The surface covered by this nanobody was a patch of mostly hydrophobic side chains on short helices, joined by loops and edged with acidic residues. It belonged to a phosphopantetheine binding protein from Pseudonocardiaceae. All structures and outcomes here were computed, and none was checked by experiment.

Target sequence: MTVETMETSVLEIFRNVLRNADIGEEADFFEAGGDSLLAIDAIQQIGELVGKDLDPVVIFMYPTPASCAGAVMDLG

Starting nanobody: QVQLVESGGGLVQAGGSLRLSCAASRRDFIIYRMAWFRQAPGKEREFVAKILIGPGTTTYGDSVKGRFTISRDKGKNTVYLQMDSLKPEDTAVYYCAASAVRRVGGLYERSEYWGQGTQVTVSS

Folding the sequences together gives this model.
């Protein structure tokens, strides 16, 4: 999976979880109305996408779709 | 808990520069964002700059864009605010803030922490 494809997938997960189709790849999950429970939901969906059990800390540390996708790709 | 200690404030003439520091110490928390805010007398607190600790991404308030630079020490929870081309309207108390998270059982709790502030005075 390429970085661009991962970014697009994470963006769509963020949009769905936040119920906000207007956020872009640099939108901060928590500034866009996310909370800790929604972050857990989002990281679980991303984990399913990549076949890995991901720690929700990733979204706190990398809260934009672009940065989150990069972090997930680096983990493996 | 997270404790924040600001330093570097003072008096400077217009056109001058100052560098603020904010050192964070923590137990059981992961700091994921650090920021600077300021408050002038009779005004509401204003966002100045933030840095996302993971990617290092920075964001600035419109009134300071191009003049102020936020940065961090890698491997430490210390951030800096380099303030150049200072104007009298930059006079304010500058506050360091940190966004932190800790795991409590199966949940994640977010908290916001603030320093005590450091005075910056820019004379004309």

Residues were numbered sequentially along each chain, not by an antibody scheme. In the starting model, the binder's CDR1 lay against target V57, F60 and M61, while CDR2 covered M61 through P63 and reached S67. Both loops formed salt bridges to target E31. CDR3 surrounded target F60 and extended to nearby side chains. Each mutant was built on, and compared with, the best design so far, called the current lead.

P55K was a predicted regression from the starting design. The CDR2 proline had rested on target Y62 and S67, and the lysine mutant could not be placed reliably. A long, charged chain was probably a poor substitute for a compact ring that also restrains the backbone.

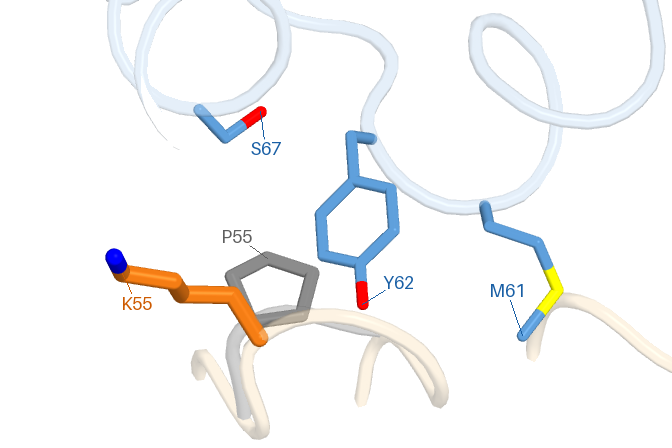
P55K beside target M61, Y62 and S67, with the old side chain gray, the new one orange and target residues blue. The close-ups each come from a single predicted structure, whose polar contacts are dashed; the text follows the consensus of the predictions, so the two can differ.

When K50Y was made, predicted binding fell sharply. The CDR2 lysine had formed a salt bridge with target E31, which a neutral tyrosine cannot do. The mutant's position on the target was uncertain, so lost charge and added bulk were both plausible causes.

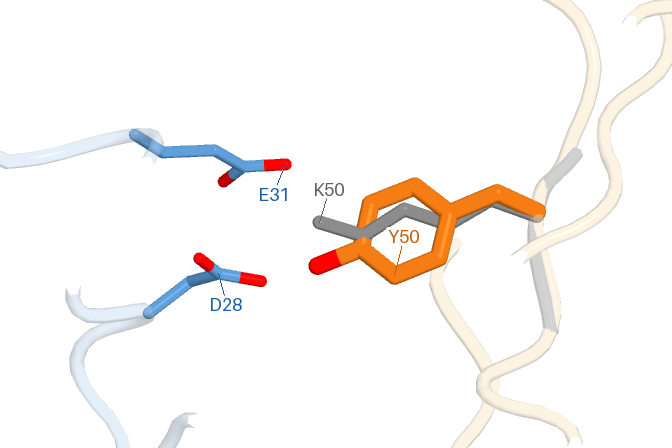
K50Y laid onto the earlier design's pose, with target D28 and E31.

What V101A did to predicted binding was very little. Alanine in CDR3 still touched target F60, as valine had. Binder I30 and the G54 backbone gained contacts with target M61, and binder L107 reached target L37, while binder I53 and Y108 let go of target M61 and I40, respectively. These shifts may have cancelled out, and valine stayed.

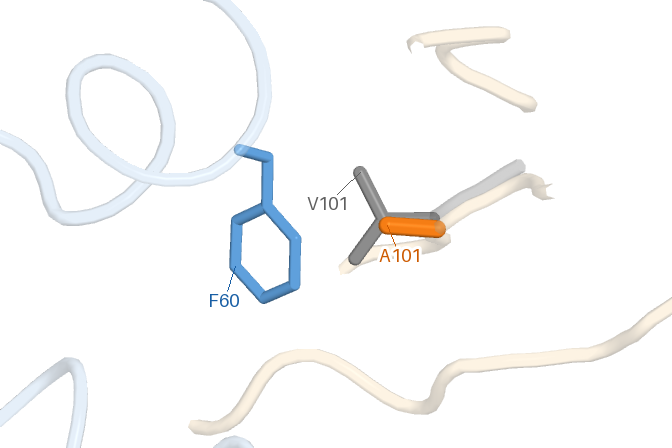
V101A next to target F60.

L52N brought no real predicted change from the current lead. The CDR2 leucine had leaned on target P63, whereas asparagine found no lasting partner. That contact seemed to be worth little in this design, but the swap offered no gain and was set aside.

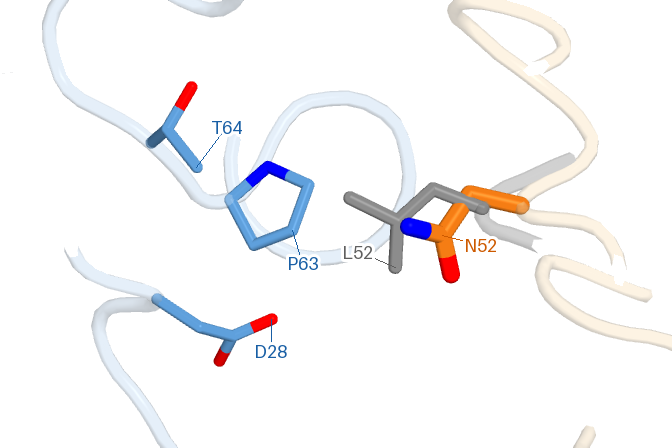
L52N with target D28, P63 and T64.

With Y32T in the binder, predicted binding went up, and this mutant became the current lead. Threonine in CDR1 kept the tyrosine's contacts with target F60 and M61. Binder Y108 settled against target D55 and left target I40, and binder I30 left target V57. The smaller side chain may have let the loops seat more comfortably around two bulky target residues.

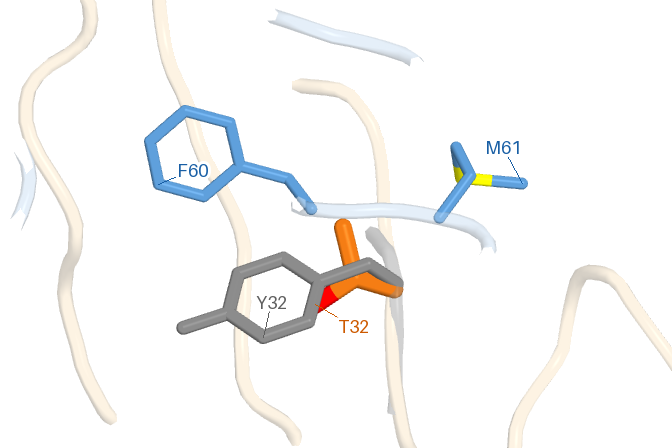
Y32T against target F60 and M61.

The effect of I31S was a large drop in predicted binding. Both isoleucine and serine only grazed target M61, so the contacts did not explain it. Isoleucine may have supported the shape of CDR1 from within the binder.

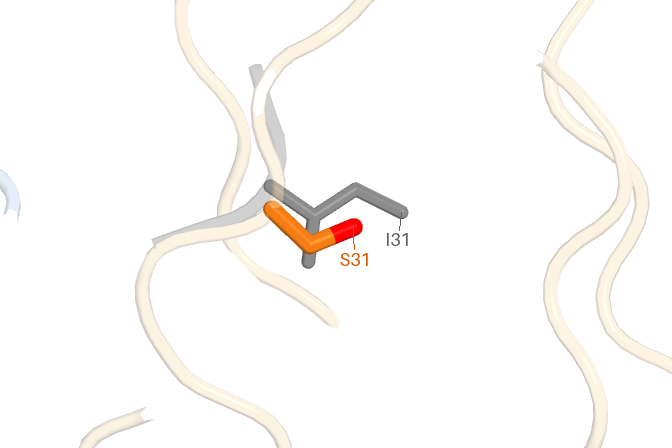
I31S, with no target residue near enough to be drawn.

Y108K was a severe predicted regression from the current lead. This CDR3 tyrosine had hydrogen-bonded to target D55 and, through its backbone, to S36, while lying against D55, P56, V57 and F60. With lysine, no dependable arrangement emerged. A positive charge near an aspartate might look attractive, but it apparently could not replace a broad ring on a largely hydrophobic surface.

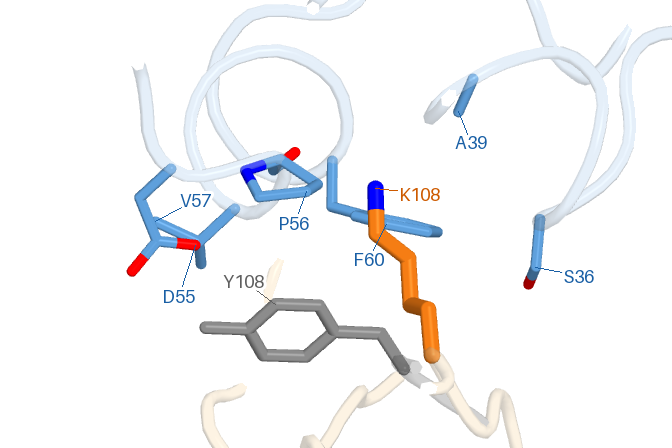
Y108K laid onto the earlier design's pose, with target S36, D55, P56, V57 and F60.

Making R33L lowered predicted binding. In the current lead, this CDR1 arginine paired with target D28, having started out with E31. Leucine made no consistent contact, which suggested that the acidic edge called for a long, positively charged side chain.

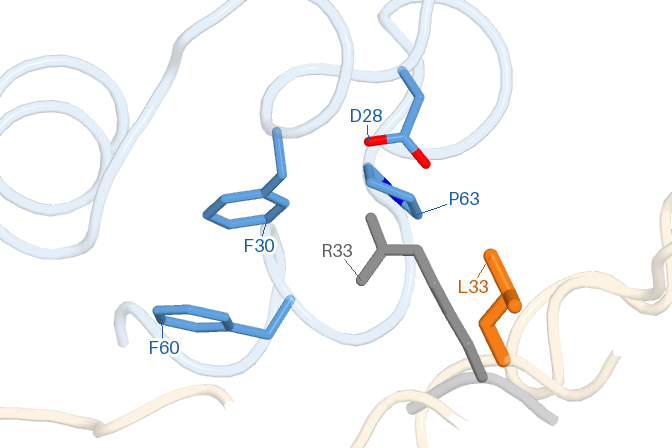
R33L among target D28, F30, F60 and P63.

What followed G54T was a steep fall in predicted binding. The CDR2 glycine had only brushed target M61 and Y62, and the mutant could not be positioned with confidence. Glycine fits tight spaces and allows backbone angles that strain other residues, and either property could have mattered here.

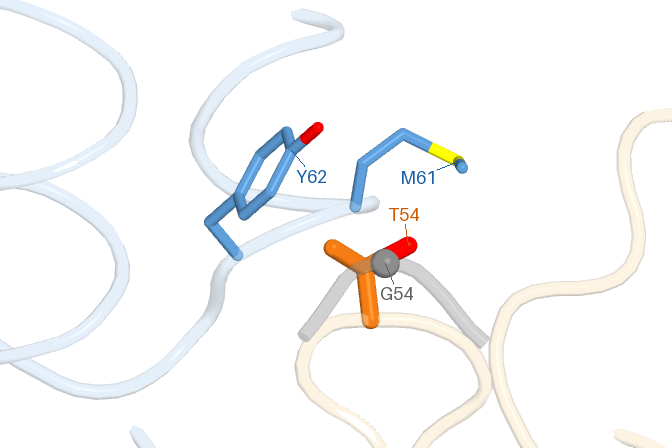
G54T near target M61 and Y62.

R110M was a predicted improvement and joined Y32T in the current lead. Both side chains at this CDR3 position lay against target F30 and F60, so the partners did not change. Methionine probably suited the two rings by offering a flexible, nonpolar chain without a charge that is costly to pull out of water.

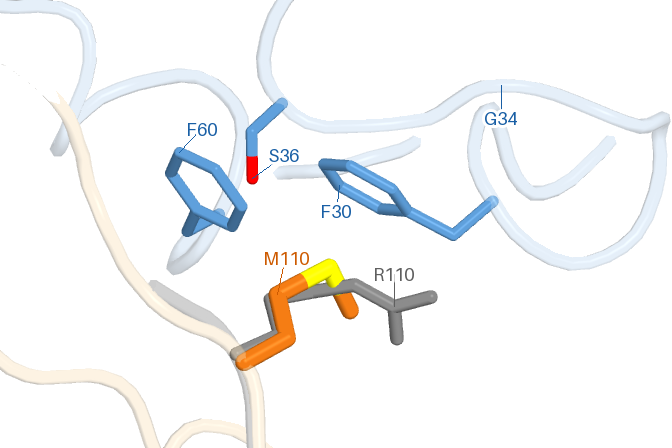
R110M with target F30, G34, S36 and F60.

When T32I was introduced, predicted binding went down. Isoleucine still met target F60 and M61, but binder L107 lost its hold on target L37 and I40, and binder Y108 lost target V57. Since threonine had also outperformed tyrosine, extra bulk here may have disturbed the seating of CDR3.

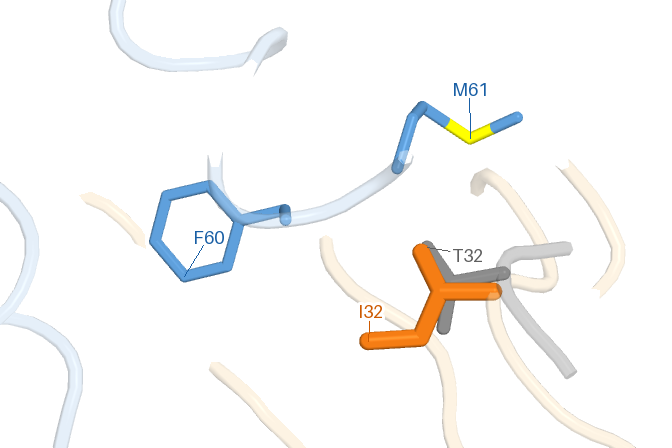
T32I against target F60 and M61.

What L52N did on this newer lead was to reduce predicted binding. Leucine's packing against target P63 gave way to glancing contacts with D28 and P63. The same swap had been neutral before Y32T and R110M, so its cost appeared to depend on the rest of the interface.

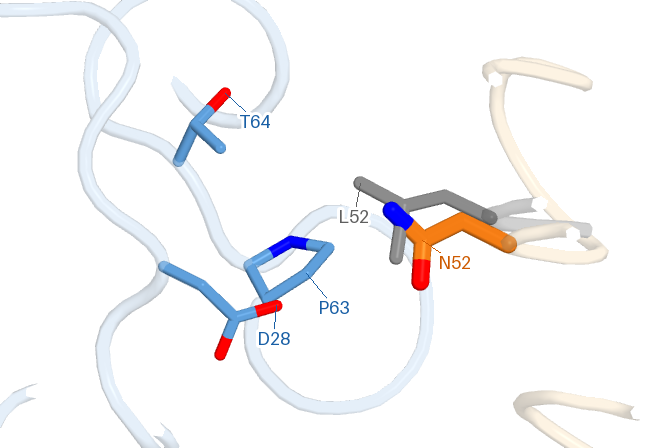
L52N beside target D28, P63 and T64.

G54L was a large predicted step back from the current lead. Leucine pressed against target M61 and Y62, which glycine had hardly reached, and binder I30 gained target M61. However, binder I53 lost target M61, and binder L107 lost target I40. Filling the space seemingly displaced more useful contacts.

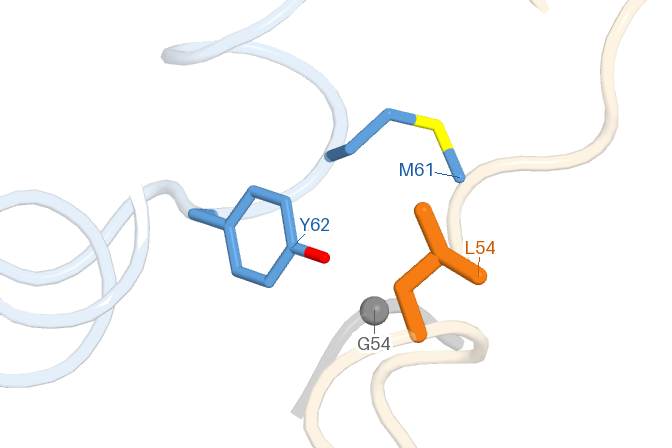
G54L next to target M61 and Y62.

With P55K made in the current lead, predicted binding dropped heavily. Lysine kept the proline's contact with target Y62 but not S67, and binder L107 came away from target L37. The swap had now been unfavorable in two backgrounds, consistent with a need for proline's shape.

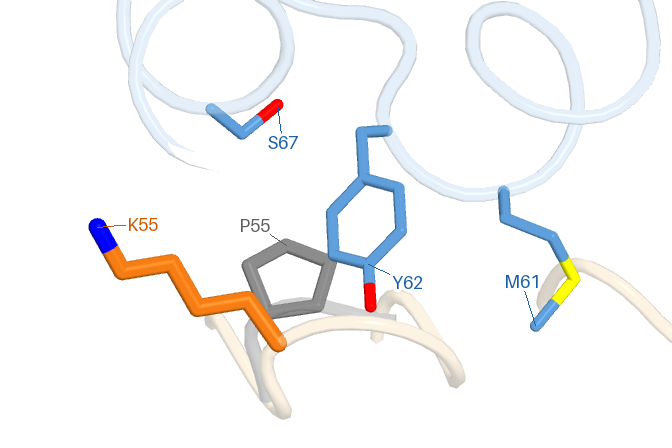
P55K with target M61, Y62 and S67.

The result of G54K was weaker predicted binding. Like leucine, lysine lay against target M61 and Y62, and binder I30 replaced binder I53 on target M61. The penalty was milder than with threonine or leucine, perhaps because an unbranched chain bends aside more easily.

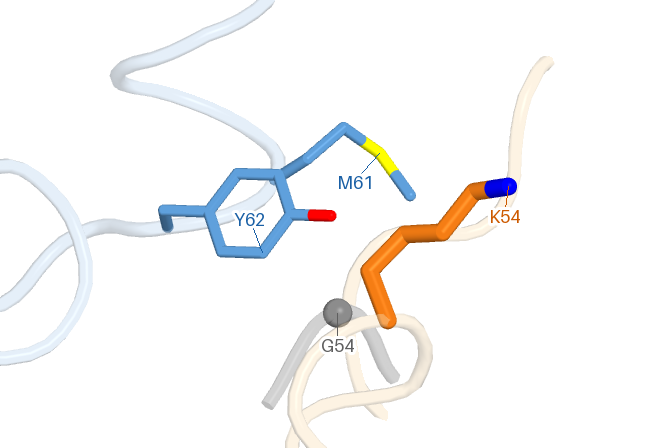
G54K beside target M61 and Y62.

P55I was a major predicted regression. Isoleucine held target S67 but lost Y62, while binder R33 gained target F30 and binder L107 lost target L37. With both a charged and a hydrophobic replacement faring poorly, proline's ring and backbone restraint looked more important than its nonpolar character.

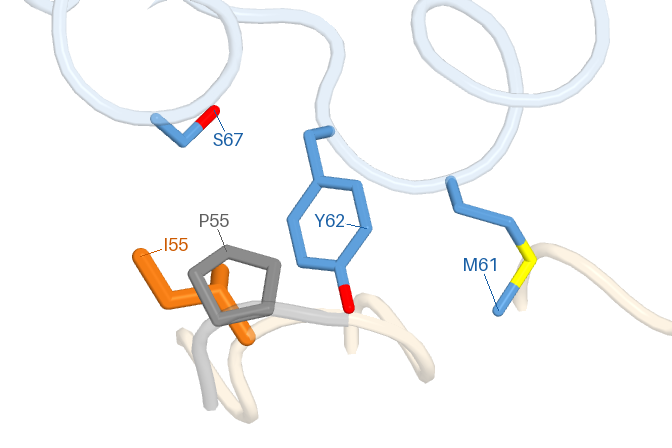
P55I near target M61, Y62 and S67.

Making L107F left predicted binding about where it was. The CDR3 leucine had covered target L37 and I40, whereas phenylalanine only skimmed I40. Leucine was kept, but the result cautioned against blaming other mutants' declines on lost contacts at binder L107 alone.

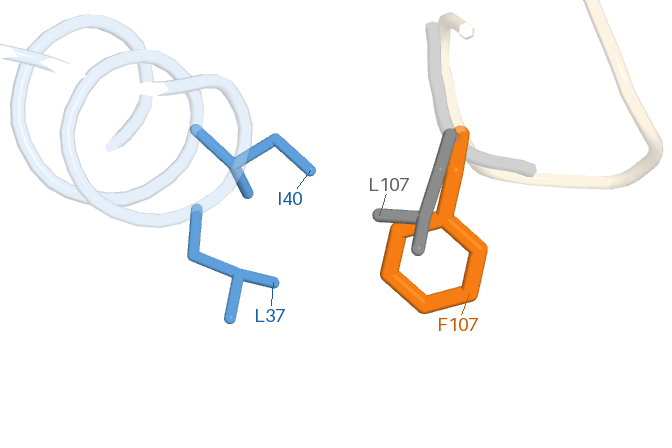
L107F with target L37 and I40.

What L52Y did was raise predicted binding, and the swap entered the current lead. Tyrosine preserved leucine's contact with target P63 and added both packing and a hydrogen bond to target D28. A ring tipped with a hydroxyl seemed well matched to this boundary between nonpolar and acidic surface, which asparagine was probably too short to span.

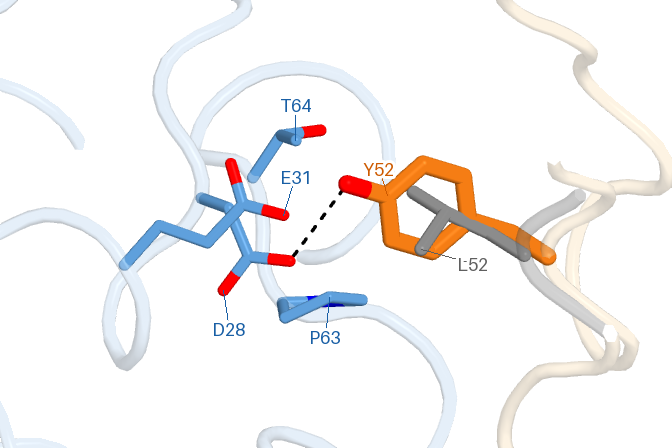
L52Y among target D28, E31, P63 and T64.

Y108I was a predicted regression from the current lead. Isoleucine retained the backbone hydrogen bond to target S36 and the packing against P56, V57 and F60. The hydrogen bond to target D55 disappeared, as did binder L107's contact with target I40. Hydrophobic bulk apparently did only part of the tyrosine's job.

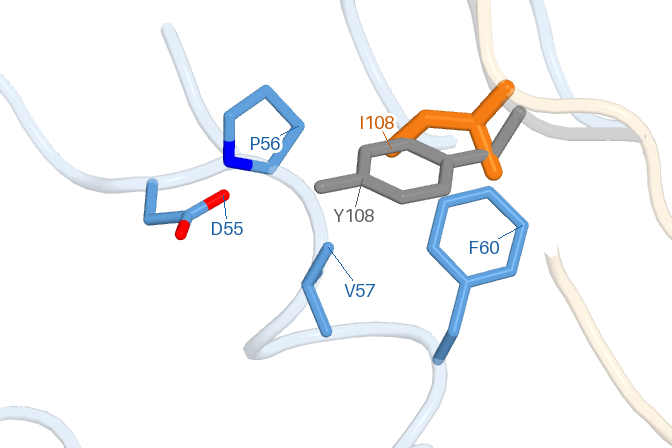
Y108I with target D55, P56, V57 and F60.

The best design overall was Y32T/L52Y/R110M. It was predicted to bind far better than the starting nanobody, although confidence in its modelled interface was only moderate.

Final sequence: QVQLVESGGGLVQAGGSLRLSCAASRRDFIITRMAWFRQAPGKEREFVAKIYIGPGTTTYGDSVKGRFTISRDKGKNTVYLQMDSLKPEDTAVYYCAASAVRRVGGLYEMSEYWGQGTQVTVSS

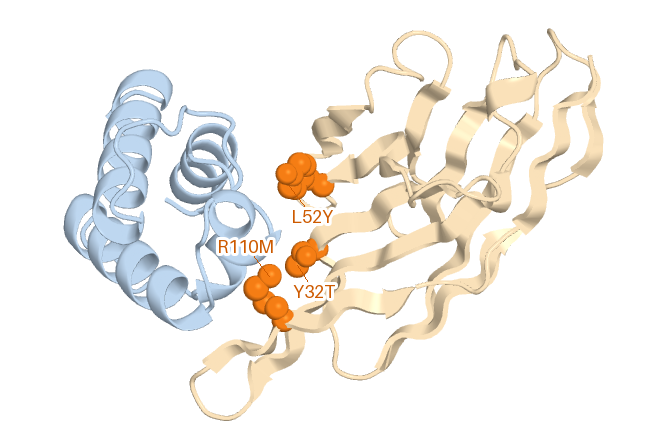
The final complex, with the target pale blue, the binder pale orange and the side chains changed from the start as orange spheres.

Taken together, the predictions favored a binder that fitted closely around target F60 and M61, with a small threonine at binder position 32 and an uncharged methionine at 110 against target F30 and F60. They favored tyrosines at binder positions 52 and 108, each combining nonpolar packing with a hydrogen bond to a target aspartate. Along the acidic edge, they preferred the positive charges of binder R33 and K50, facing target D28 and E31.

The predictions also favored keeping binder I31, G54 and P55, even though the first two scarcely met the target. The changes to avoid were removing either salt bridge, replacing binder Y108, enlarging binder T32, and adding a side chain at binder position 54, where extra contact came with weaker predicted binding.